User: The target is an Htaa domain-containing protein from Actinomycetes.

Target sequence: MTDATAASQELPTGLLWGLKASFLQYLSRLPDAKHSVDRGAVLGSEGRLLFPTDSLADYDAEIGTGTLRFAGDVRFPGHFGALFLMLVDPWVTITEGGATLSIADPATYPALDRRLTLLDLEPRPWVEHLGARLYPPMTATLRAEGVPLFNDVYQAGEPFDPVNLRVVV

Starting nanobody, numbered sequentially like the target: QVQLVESGGGLVQPGRSLRLSCAASGYTLSRGATAWYRQAPGKQRELVASIASYGETNYADSVKGRFTISRDNGKNTVYLQMNSLKPEDTAVYYCNVPFKGYWGQGTQVTVSS

Backbone model:
């Protein structure tokens, strides 16, 4: 199976996320903006980020709750260092009452034992398709803890691009 | 109301050190990046150093290795430690929150024998 047009493309396995379109547009206008991807993360041809699955050990596939761990390191330095967005190892935690996306806390990096909860997600019912579990796009909003990563330009509750998951349970 | 107040400027001989402070009120500096700019007479304002919300620092090539930016969140203050000062460092130094457009009034640094 090969990728086809956008209308017929199958989602890749992992966490697929466009971050925020207005932020990426801003970056595209900065003369010194760069990006890097590492540890399996990919920047797709459409500008969407893909983080491969790391672990489902804390995810109860029968109930559909718990923590889905993804891996990868995506960075967006720019504006002479005043902008330095670092998205490392996103995890999605789903509970009965909601869902969140966290990243490794950039304030303590390279230590990976602390999390920053970046987004509130609106959980969606999953479906099974071709041996994979698909979460339809979950709407995402910025949590207060993430405001400093975006230099106080976006406030808590600001809409971000939806988060898509495709995992093999 | 947001206010950024720079202090610590003065007249010093080449090779000496100064520490500038930028104390903020009405805004918590850790919510975003803070930068130091400088402007010499007849020249455009230029970036000197920046510190990101979670601590990453960057410097202009002309000051790298001599200047250090830091932040004390408990005092809501950003510092610029300026070592090995040269006459070409003579300028008014401004504290700035670049993504919010806040500026201080500046503090004069003059390096002269």
């Amino acid at each position: 199976m090969t990728d086809a047009t956008a209308a017929s493309q199958e989602l890749p396995t992992g966490l697929l996320w466009g971050l925020k379109a207005s932020f990426l547009q801003y970056l595209s206008r900065l003369p010194d903006a760069k990006h890097s991807v590492d540890r399996g993360a990919v920047l797709g041809s459409e500008g969407r980020l893909l983080f491969p699955t790391d672990s489902l050990a804390d995810y109860d596939a029968e109930i559909g709750t718990g923590t889905l761990r993804f891996a990868g390191d995506v960075r967006f330095p720019g504006h002479f260092g005043a902008l330095f967005l670092m998205l490392v190892d996103p995890w999605v935690t789903i509970t009965e009452g909601g869902a969140t996306l966290s990243i490794a806390d950039p304030a303590t990096y390279p230590a990976l034992d602390r999390r920053l909860t970046l987004l509130d997600l609106e959980p969606r019912p999953w479906v099974e398709h071709l041996g994979a579990r698909l979460y339809p796009p979950m709407t995402a909003t910025l949590r207060a803890e993430g405001v400093p990563l975006f230099n106080d330009v976006y406030q808590a509750g600001e809409p971000f691009d939806p988060v898509n998951l495709r995992v093999v349970v | 109301q947001v206010q950024l107040v720079e202090s610590g400027g003065g007249l010093v001989q080449p090779g000496r050190s100064l520490r500038l402070s930028c104390a903020a009120s009405g805004y918590t500096l850790s919510r975003g990046a803070t930068a130091w700019y400088r402007q010499a007479p007849g020249k455009q304002r230029e970036l000197v150093a920046s510190i990101a919300s979670y601590g990453e620092t960057n410097y202009a090539d002309s000051v790298k290795g001599r200047f250090t930016i830091s932040r004390d969140n408990g005092k809501n203050t950003v510092y610029l430690q300026m070592n090995s000062l040269k006459p070409e460092d003579t300028a008014v130094y401004y504290c700035n929150v670049p993504f919010k457009g806040y500026w201080g009034q500046g503090t004069q640094v003059t390096v002269s024998s």

Advisor: Every structure and binding outcome here comes from computation, not from experiment.

User: What does the first step, Ala52→Gln with Glu56→Ser in the nanobody's CDR2, do?

Advisor: The pair is predicted to be advantageous and becomes the parent sequence. Ala52 only grazes the target's Gly81 and Ala82, whereas the longer Gln52 hydrogen-bonds to the backbone of Ala82 and Phe84 and rests against Phe84. Ser56 gives up the glutamate's contact with that same phenylalanine. An amide suits the exposed backbone of a strand, which may explain the gain, but neither mutation is tested alone.

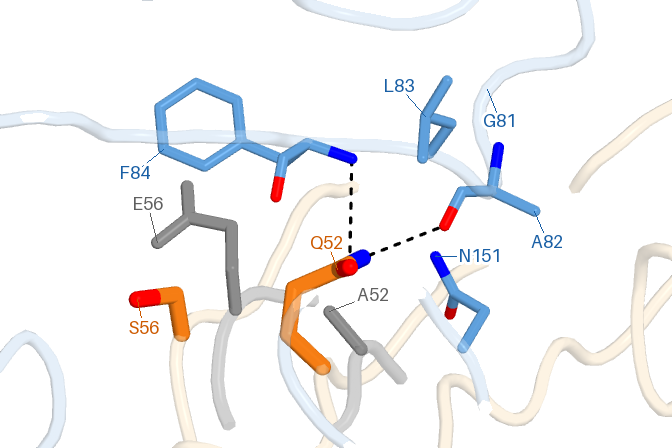
Ala52→Gln and Glu56→Ser near the target's Ala82 and Phe84, with old side chains gray, new ones orange and target residues blue. Throughout, dashed lines are the polar contacts of just the one model drawn; the discussion ignores those that don't recur across predictions.

User: What about Ser53→Thr, also in CDR2?

Advisor: It is predicted to be severely damaging. Ser53 sits against the target's helical Pro148 and hydrogen-bonds to its backbone. Threonine keeps the hydroxyl, yet the model cannot place the variant reliably, suggesting little room for an extra methyl group.

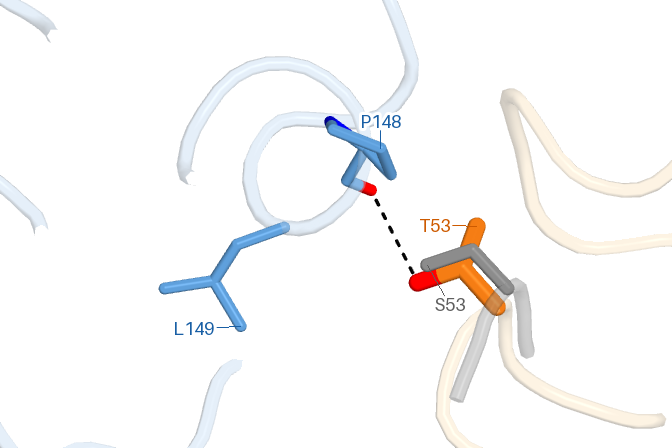
Ser53→Thr beside the target's Pro148 and Leu149.

User: And Gly32→Glu in CDR1 with Pro98→Leu in CDR3?

Advisor: This variant is far less likely to bind, by the model, and has no dependable bound structure. Gly32 lightly brushes the target's Pro148 and Asn151, and Pro98 brushes its Ala82. Both replacements add bulk and change backbone flexibility, so either could be responsible.

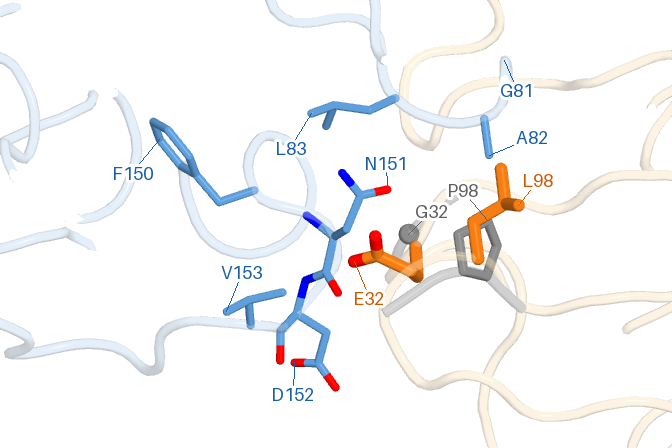
Gly32→Glu and Pro98→Leu laid onto the parent's pose, near the target's Ala82, Asn151 and Asp152.

User: How do Ala33→Ser in CDR1 and Ser56→Ala and Asn58→Tyr in CDR2 fare together?

Advisor: They are predicted to be advantageous, and all three enter the parent sequence. Ser33 retains alanine's backbone hydrogen bond to the target's Asn151 and adds bonds to Asn151 and the backbone of Ala82. Where Asn58 scarcely reaches the target's Gly81, Tyr58 lies against Phe80 and Gly81 and hydrogen-bonds to the Phe80 backbone. Position 56 makes no lasting contact either way. The small hydroxyl and the broad ring are both plausible contributors.

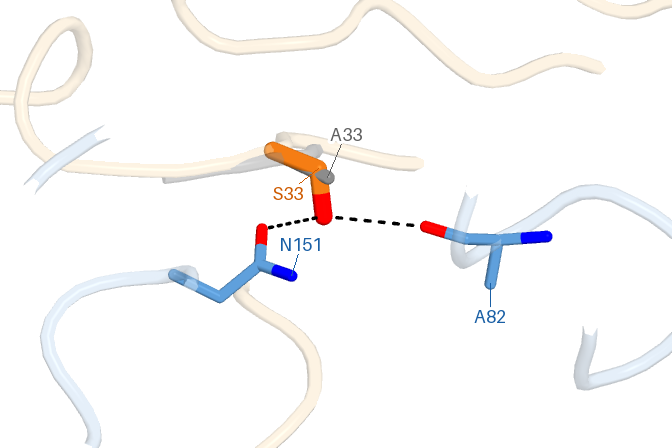
Ala33→Ser beside the target's Ala82 and Asn151.

User: What happens with Arg31→Thr in CDR1?

Advisor: The mutation is predicted to be very damaging. Arg31 lies against the target's Asp152, forming a salt bridge and a backbone-to-backbone hydrogen bond with it. Short, neutral threonine cannot supply the charge pairing, which may be why no convincing complex emerges.

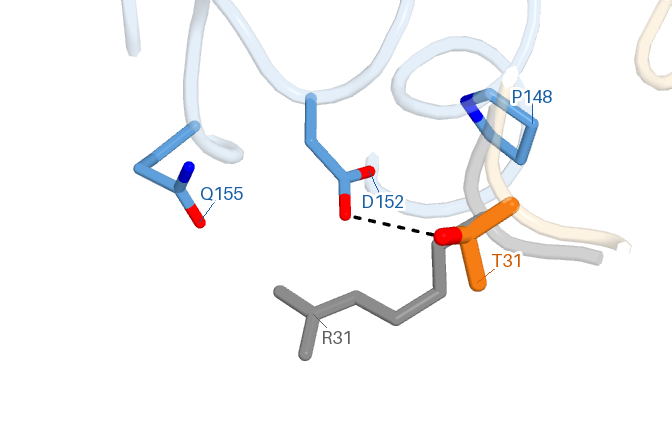
Arg31→Thr near the target's Pro148, Asp152 and Gln155.

User: And Arg31→Ser?

Advisor: Binding is again far less likely, by the model. Serine is unbranched, yet its complex is also unresolved. That points to losing arginine's reach and charge at the target's Asp152, rather than to threonine's shape.

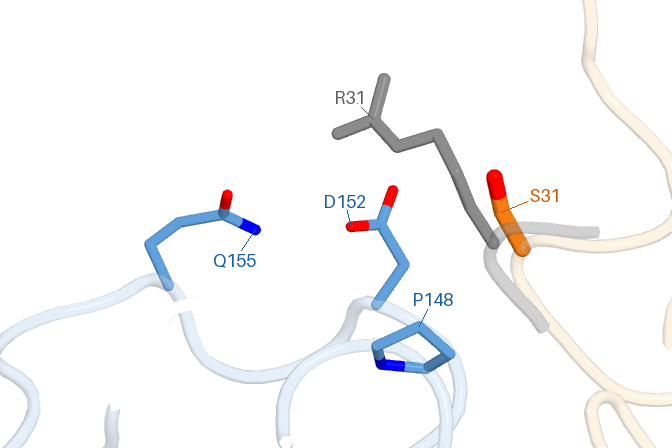
Arg31→Ser with the target's Pro148, Asp152 and Gln155.

User: What about Tyr54→Gln in CDR2 with Pro98→Val and Lys100→Ala in CDR3?

Advisor: The combination is predicted to be highly damaging, and the model settles on no arrangement. In the parent, Tyr54 covers the target's Pro106 and Ala107 and hydrogen-bonds to its Phe84 backbone, while Pro98 rests on its Ala82. Lys100 forms a salt bridge with the target's Asp152 and bonds to its backbone. A ring, a loop constraint and a charge disappear together, so the blame cannot be divided.

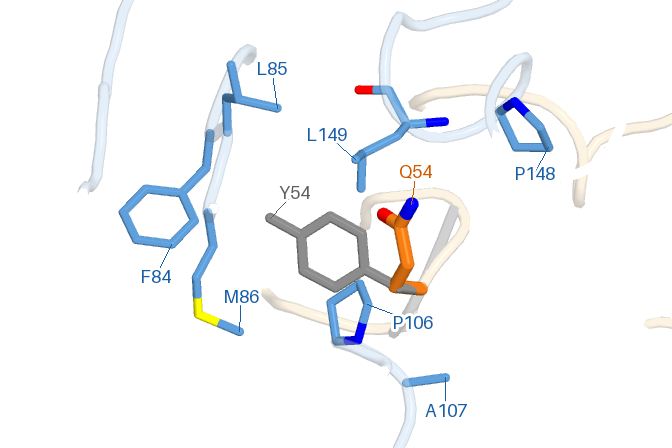
Tyr54→Gln laid onto the parent's pose, near the target's Phe84, Pro106 and Ala107.

User: How does Ser53→Asp with Lys100→Leu turn out?

Advisor: The nanobody is much less likely to bind, by the model, with no trustworthy pose. Aspartate cannot donate serine's hydrogen bond to the target's Pro148 backbone, and leucine cannot replace lysine's salt bridge to its Asp152. Either loss might be enough.

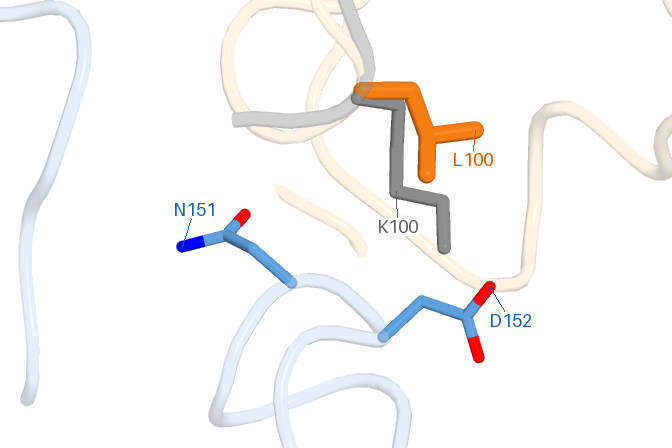
Lys100→Leu laid onto the parent's pose, beside the target's Asn151 and Asp152.

User: What does Arg31→Trp do?

Advisor: It is predicted to be strongly damaging. Trp31 still lies against the target's Asp152 and keeps the backbone hydrogen bond, but the salt bridge is gone. Together with threonine and serine, this suggests that the position needs positive charge, and that bulk is no substitute.

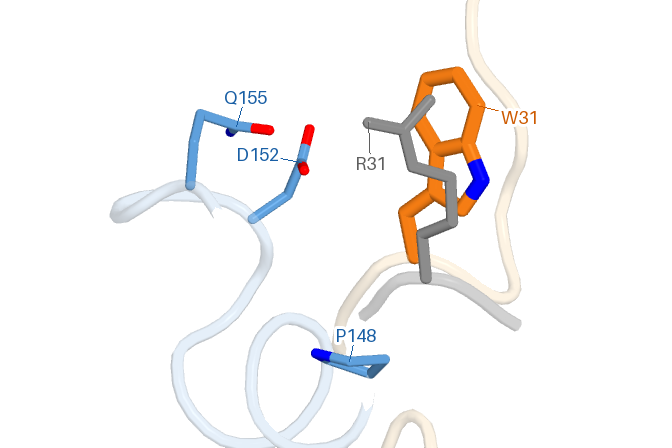
Arg31→Trp near the target's Asp152 and Gln155.

User: And Tyr27→Asn in CDR1?

Advisor: The predicted effect is severely damaging. Tyr27 only skims the target's Asp152, and Asn27 has no stable contact. The nanobody's Arg31 also loses its backbone bond and close fit with Asp152, and its Tyr58 loses the bond to the target's Phe80. New contacts elsewhere, including the nanobody's Phe99 with the target's Phe23, do not compensate. Tyr27 may therefore help hold CDR1 in shape.

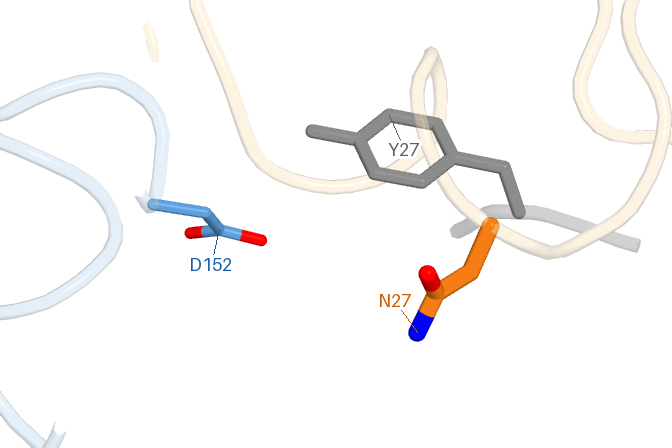
Tyr27→Asn near the target's Asp152.

User: What about Ser53→Gln with Tyr54→Gly?

Advisor: This pair makes binding far less likely, by the model, and leaves the placement uncertain. Glutamine may crowd the target's Pro148, where serine fits closely, while glycine removes the ring covering its Pro106 and Ala107. The two effects cannot be separated.

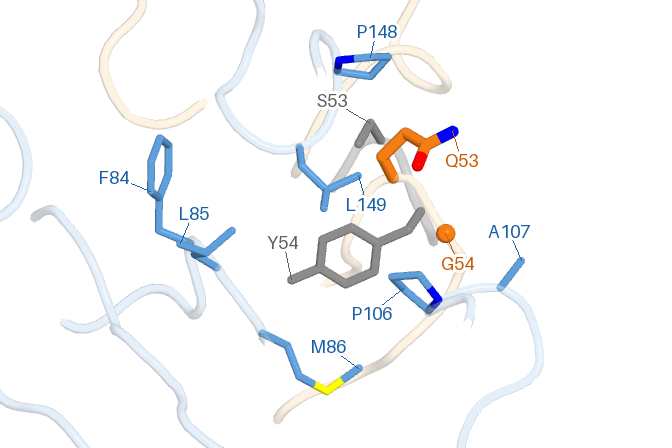
Ser53→Gln and Tyr54→Gly near the target's Phe84, Pro106, Ala107 and Pro148.

User: And Ser33→Glu with Pro98→Leu?

Advisor: They are predicted to be very damaging, yielding no credible complex. Ser33 hydrogen-bonds to the target's Ala82 and Asn151, and Pro98 also touches Ala82. Larger side chains could overfill this shared space, and glutamate might bury a charge there.

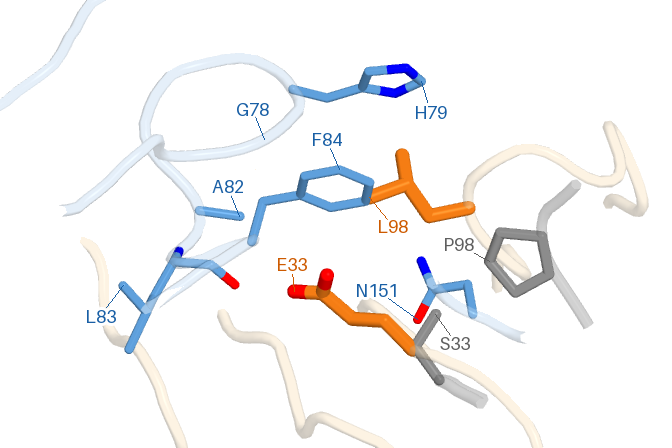
Ser33→Glu and Pro98→Leu around the target's His79, Ala82 and Asn151.

User: What comes of Tyr58→Val?

Advisor: It is predicted to be tolerated, with about the same outcome, and the parent sequence keeps tyrosine. Val58 still touches the target's Gly81 but loses both the ring contact and the hydrogen bond with Phe80. Those interactions appear dispensable in this parent.

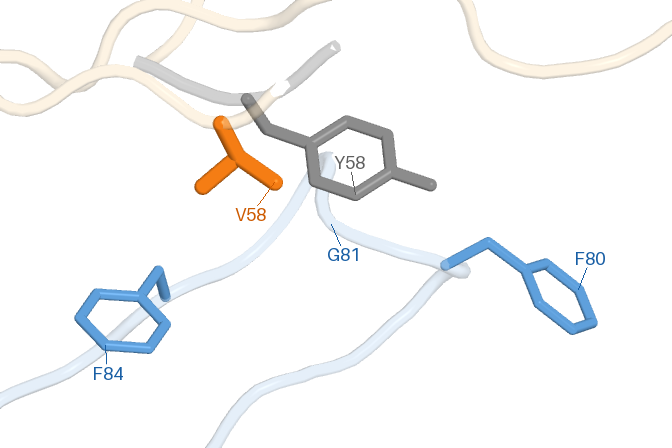
Tyr58→Val beside the target's Phe80 and Gly81.

User: How about Arg31→Thr with Tyr54→Ser?

Advisor: The variant is far less likely to bind, by the model, and cannot be positioned with confidence. It removes the charge facing the target's Asp152 and the ring over its Pro106 and Ala107. Arg31→Thr alone already has a large predicted cost, so this says little about Ser54.

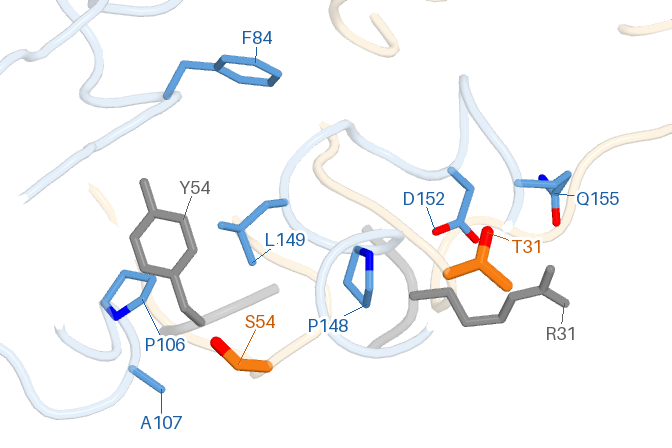
Arg31→Thr and Tyr54→Ser with the target's Phe84, Pro106, Ala107 and Asp152.

User: And Arg31→Tyr with Ser33→Val?

Advisor: These are predicted to be highly damaging, with no reliable structure. Tyr31 cannot form a salt bridge with the target's Asp152, and Val33 has no hydroxyl for its Ala82 and Asn151. The other substitutions at 31 suggest that the lost charge could suffice, leaving valine's share unknown.

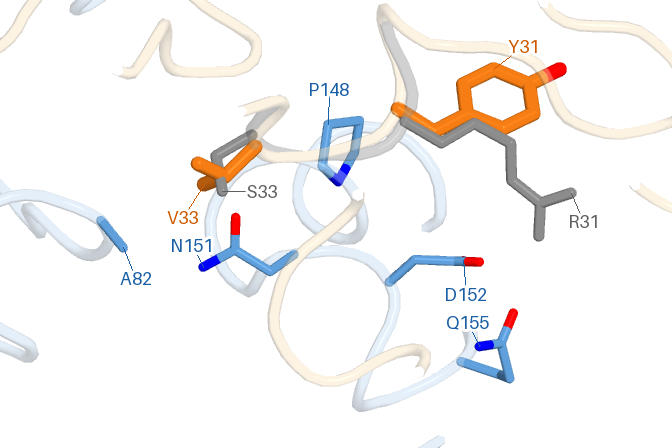
Arg31→Tyr and Ser33→Val laid onto the parent's pose, near the target's Ala82, Asn151 and Asp152.

User: What does Tyr54→Phe do?

Advisor: It is predicted to be advantageous and joins the parent sequence. Removing the hydroxyl costs the hydrogen bond to the target's Phe84 backbone, but the ring keeps Pro106 and Ala107 and now also nestles against Phe84 and Met86. Meanwhile, the nanobody's Phe99 trades the target's Val153 for Ala82. The patch around position 54 is nonpolar, so fuller hydrophobic contact probably outweighs the lost bond.

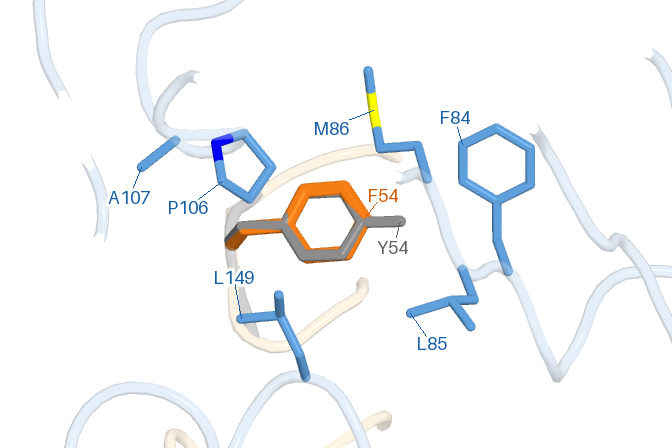
Tyr54→Phe among the target's Phe84, Met86, Pro106 and Ala107.

User: And Tyr58→Leu?

Advisor: It leaves the nanobody less likely to bind, by the model. Leu58 retains contact with the target's Gly81 but loses Phe80, and the nanobody's Phe99 shifts from the target's Ala82 back to Val153. Valine gives up the same Phe80 interactions and is tolerated, so that loss alone does not explain this result. Side-chain shape or the changed parent may matter.

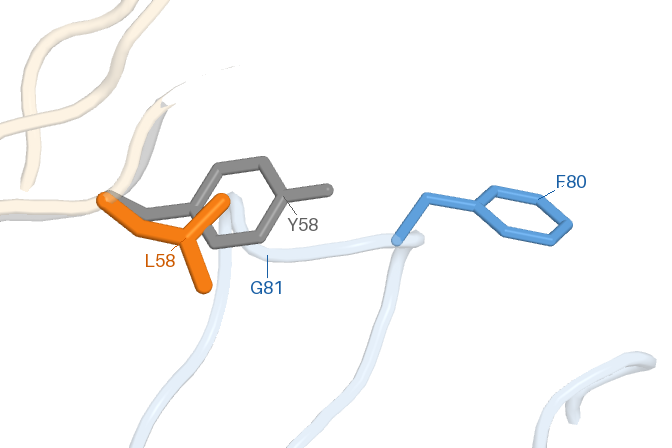
Tyr58→Leu beside the target's Phe80 and Gly81.

User: What about Gly32→Leu?

Advisor: The mutation is predicted to be severely damaging. Leu32 makes fuller contact than glycine, pressing against the target's Asn151 and Asp152. However, the nanobody's neighboring Arg31 loses its backbone bond and close fit with Asp152, along with a hydrogen bond to the target's Gln155. The added bulk seems to displace a more valuable residue.

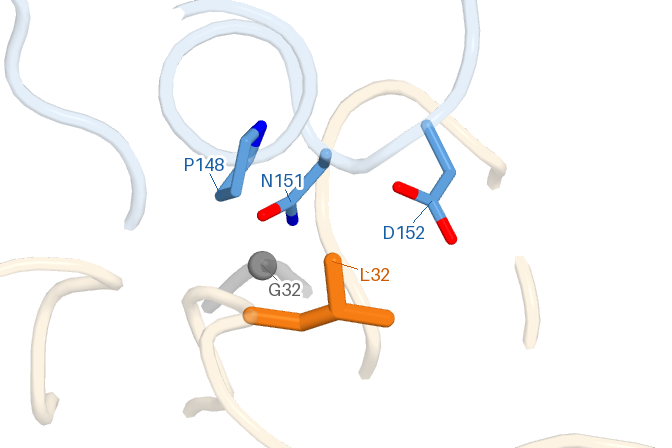
Gly32→Leu near the target's Pro148, Asn151 and Asp152.

User: Which design is best overall?

Advisor: It is the parent sequence carrying Ala33→Ser, Ala52→Gln, Tyr54→Phe, Glu56→Ala and Asn58→Tyr. By the model, it is far more likely to bind than the starting nanobody, and its interface is predicted with confidence.

Final sequence: QVQLVESGGGLVQPGRSLRLSCAASGYTLSRGSTAWYRQAPGKQRELVASIQSFGATYYADSVKGRFTISRDNGKNTVYLQMNSLKPEDTAVYYCNVPFKGYWGQGTQVTVSS

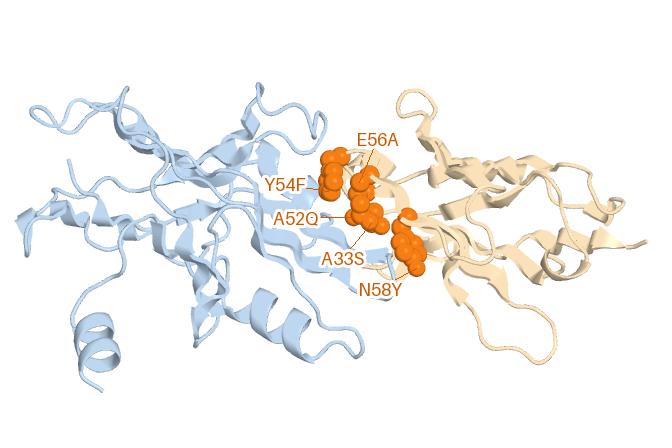
The whole final complex, with the target pale blue, the nanobody pale orange and side chains that differ from the start as orange spheres.

User: What does this target want from a binder?

Advisor: The predictions favor positive charge facing the target's Asp152, supplied by the nanobody's Arg31 and Lys100. The evidence is strongest for Arg31, since Lys100 changes only alongside other residues. They also favor a nonpolar aromatic ring, Phe54, against the target's Phe84, Met86, Pro106 and Ala107.

Between these sites, the favored design meets exposed target backbone with neutral hydrogen-bonding side chains: Ser33 and Gln52 for the target's Ala82, Ser50 for its Gly81, and Ser53 for its Pro148. The nanobody's Pro98 rests on Ala82, and its Phe99 lies against the target's His79, Ala82, Leu83 and Asn151, though that ring is never varied. Tyr58 covers the target's Phe80 and Gly81, with valine tolerated in an earlier parent and leucine disfavored in the final one.

The predictions argue against removing the charge at 31, enlarging Gly32 or Ser53, or swapping Tyr27 for a small polar residue. Larger residues at 33 and 98 also look unfavorable, although they appear only in combinations.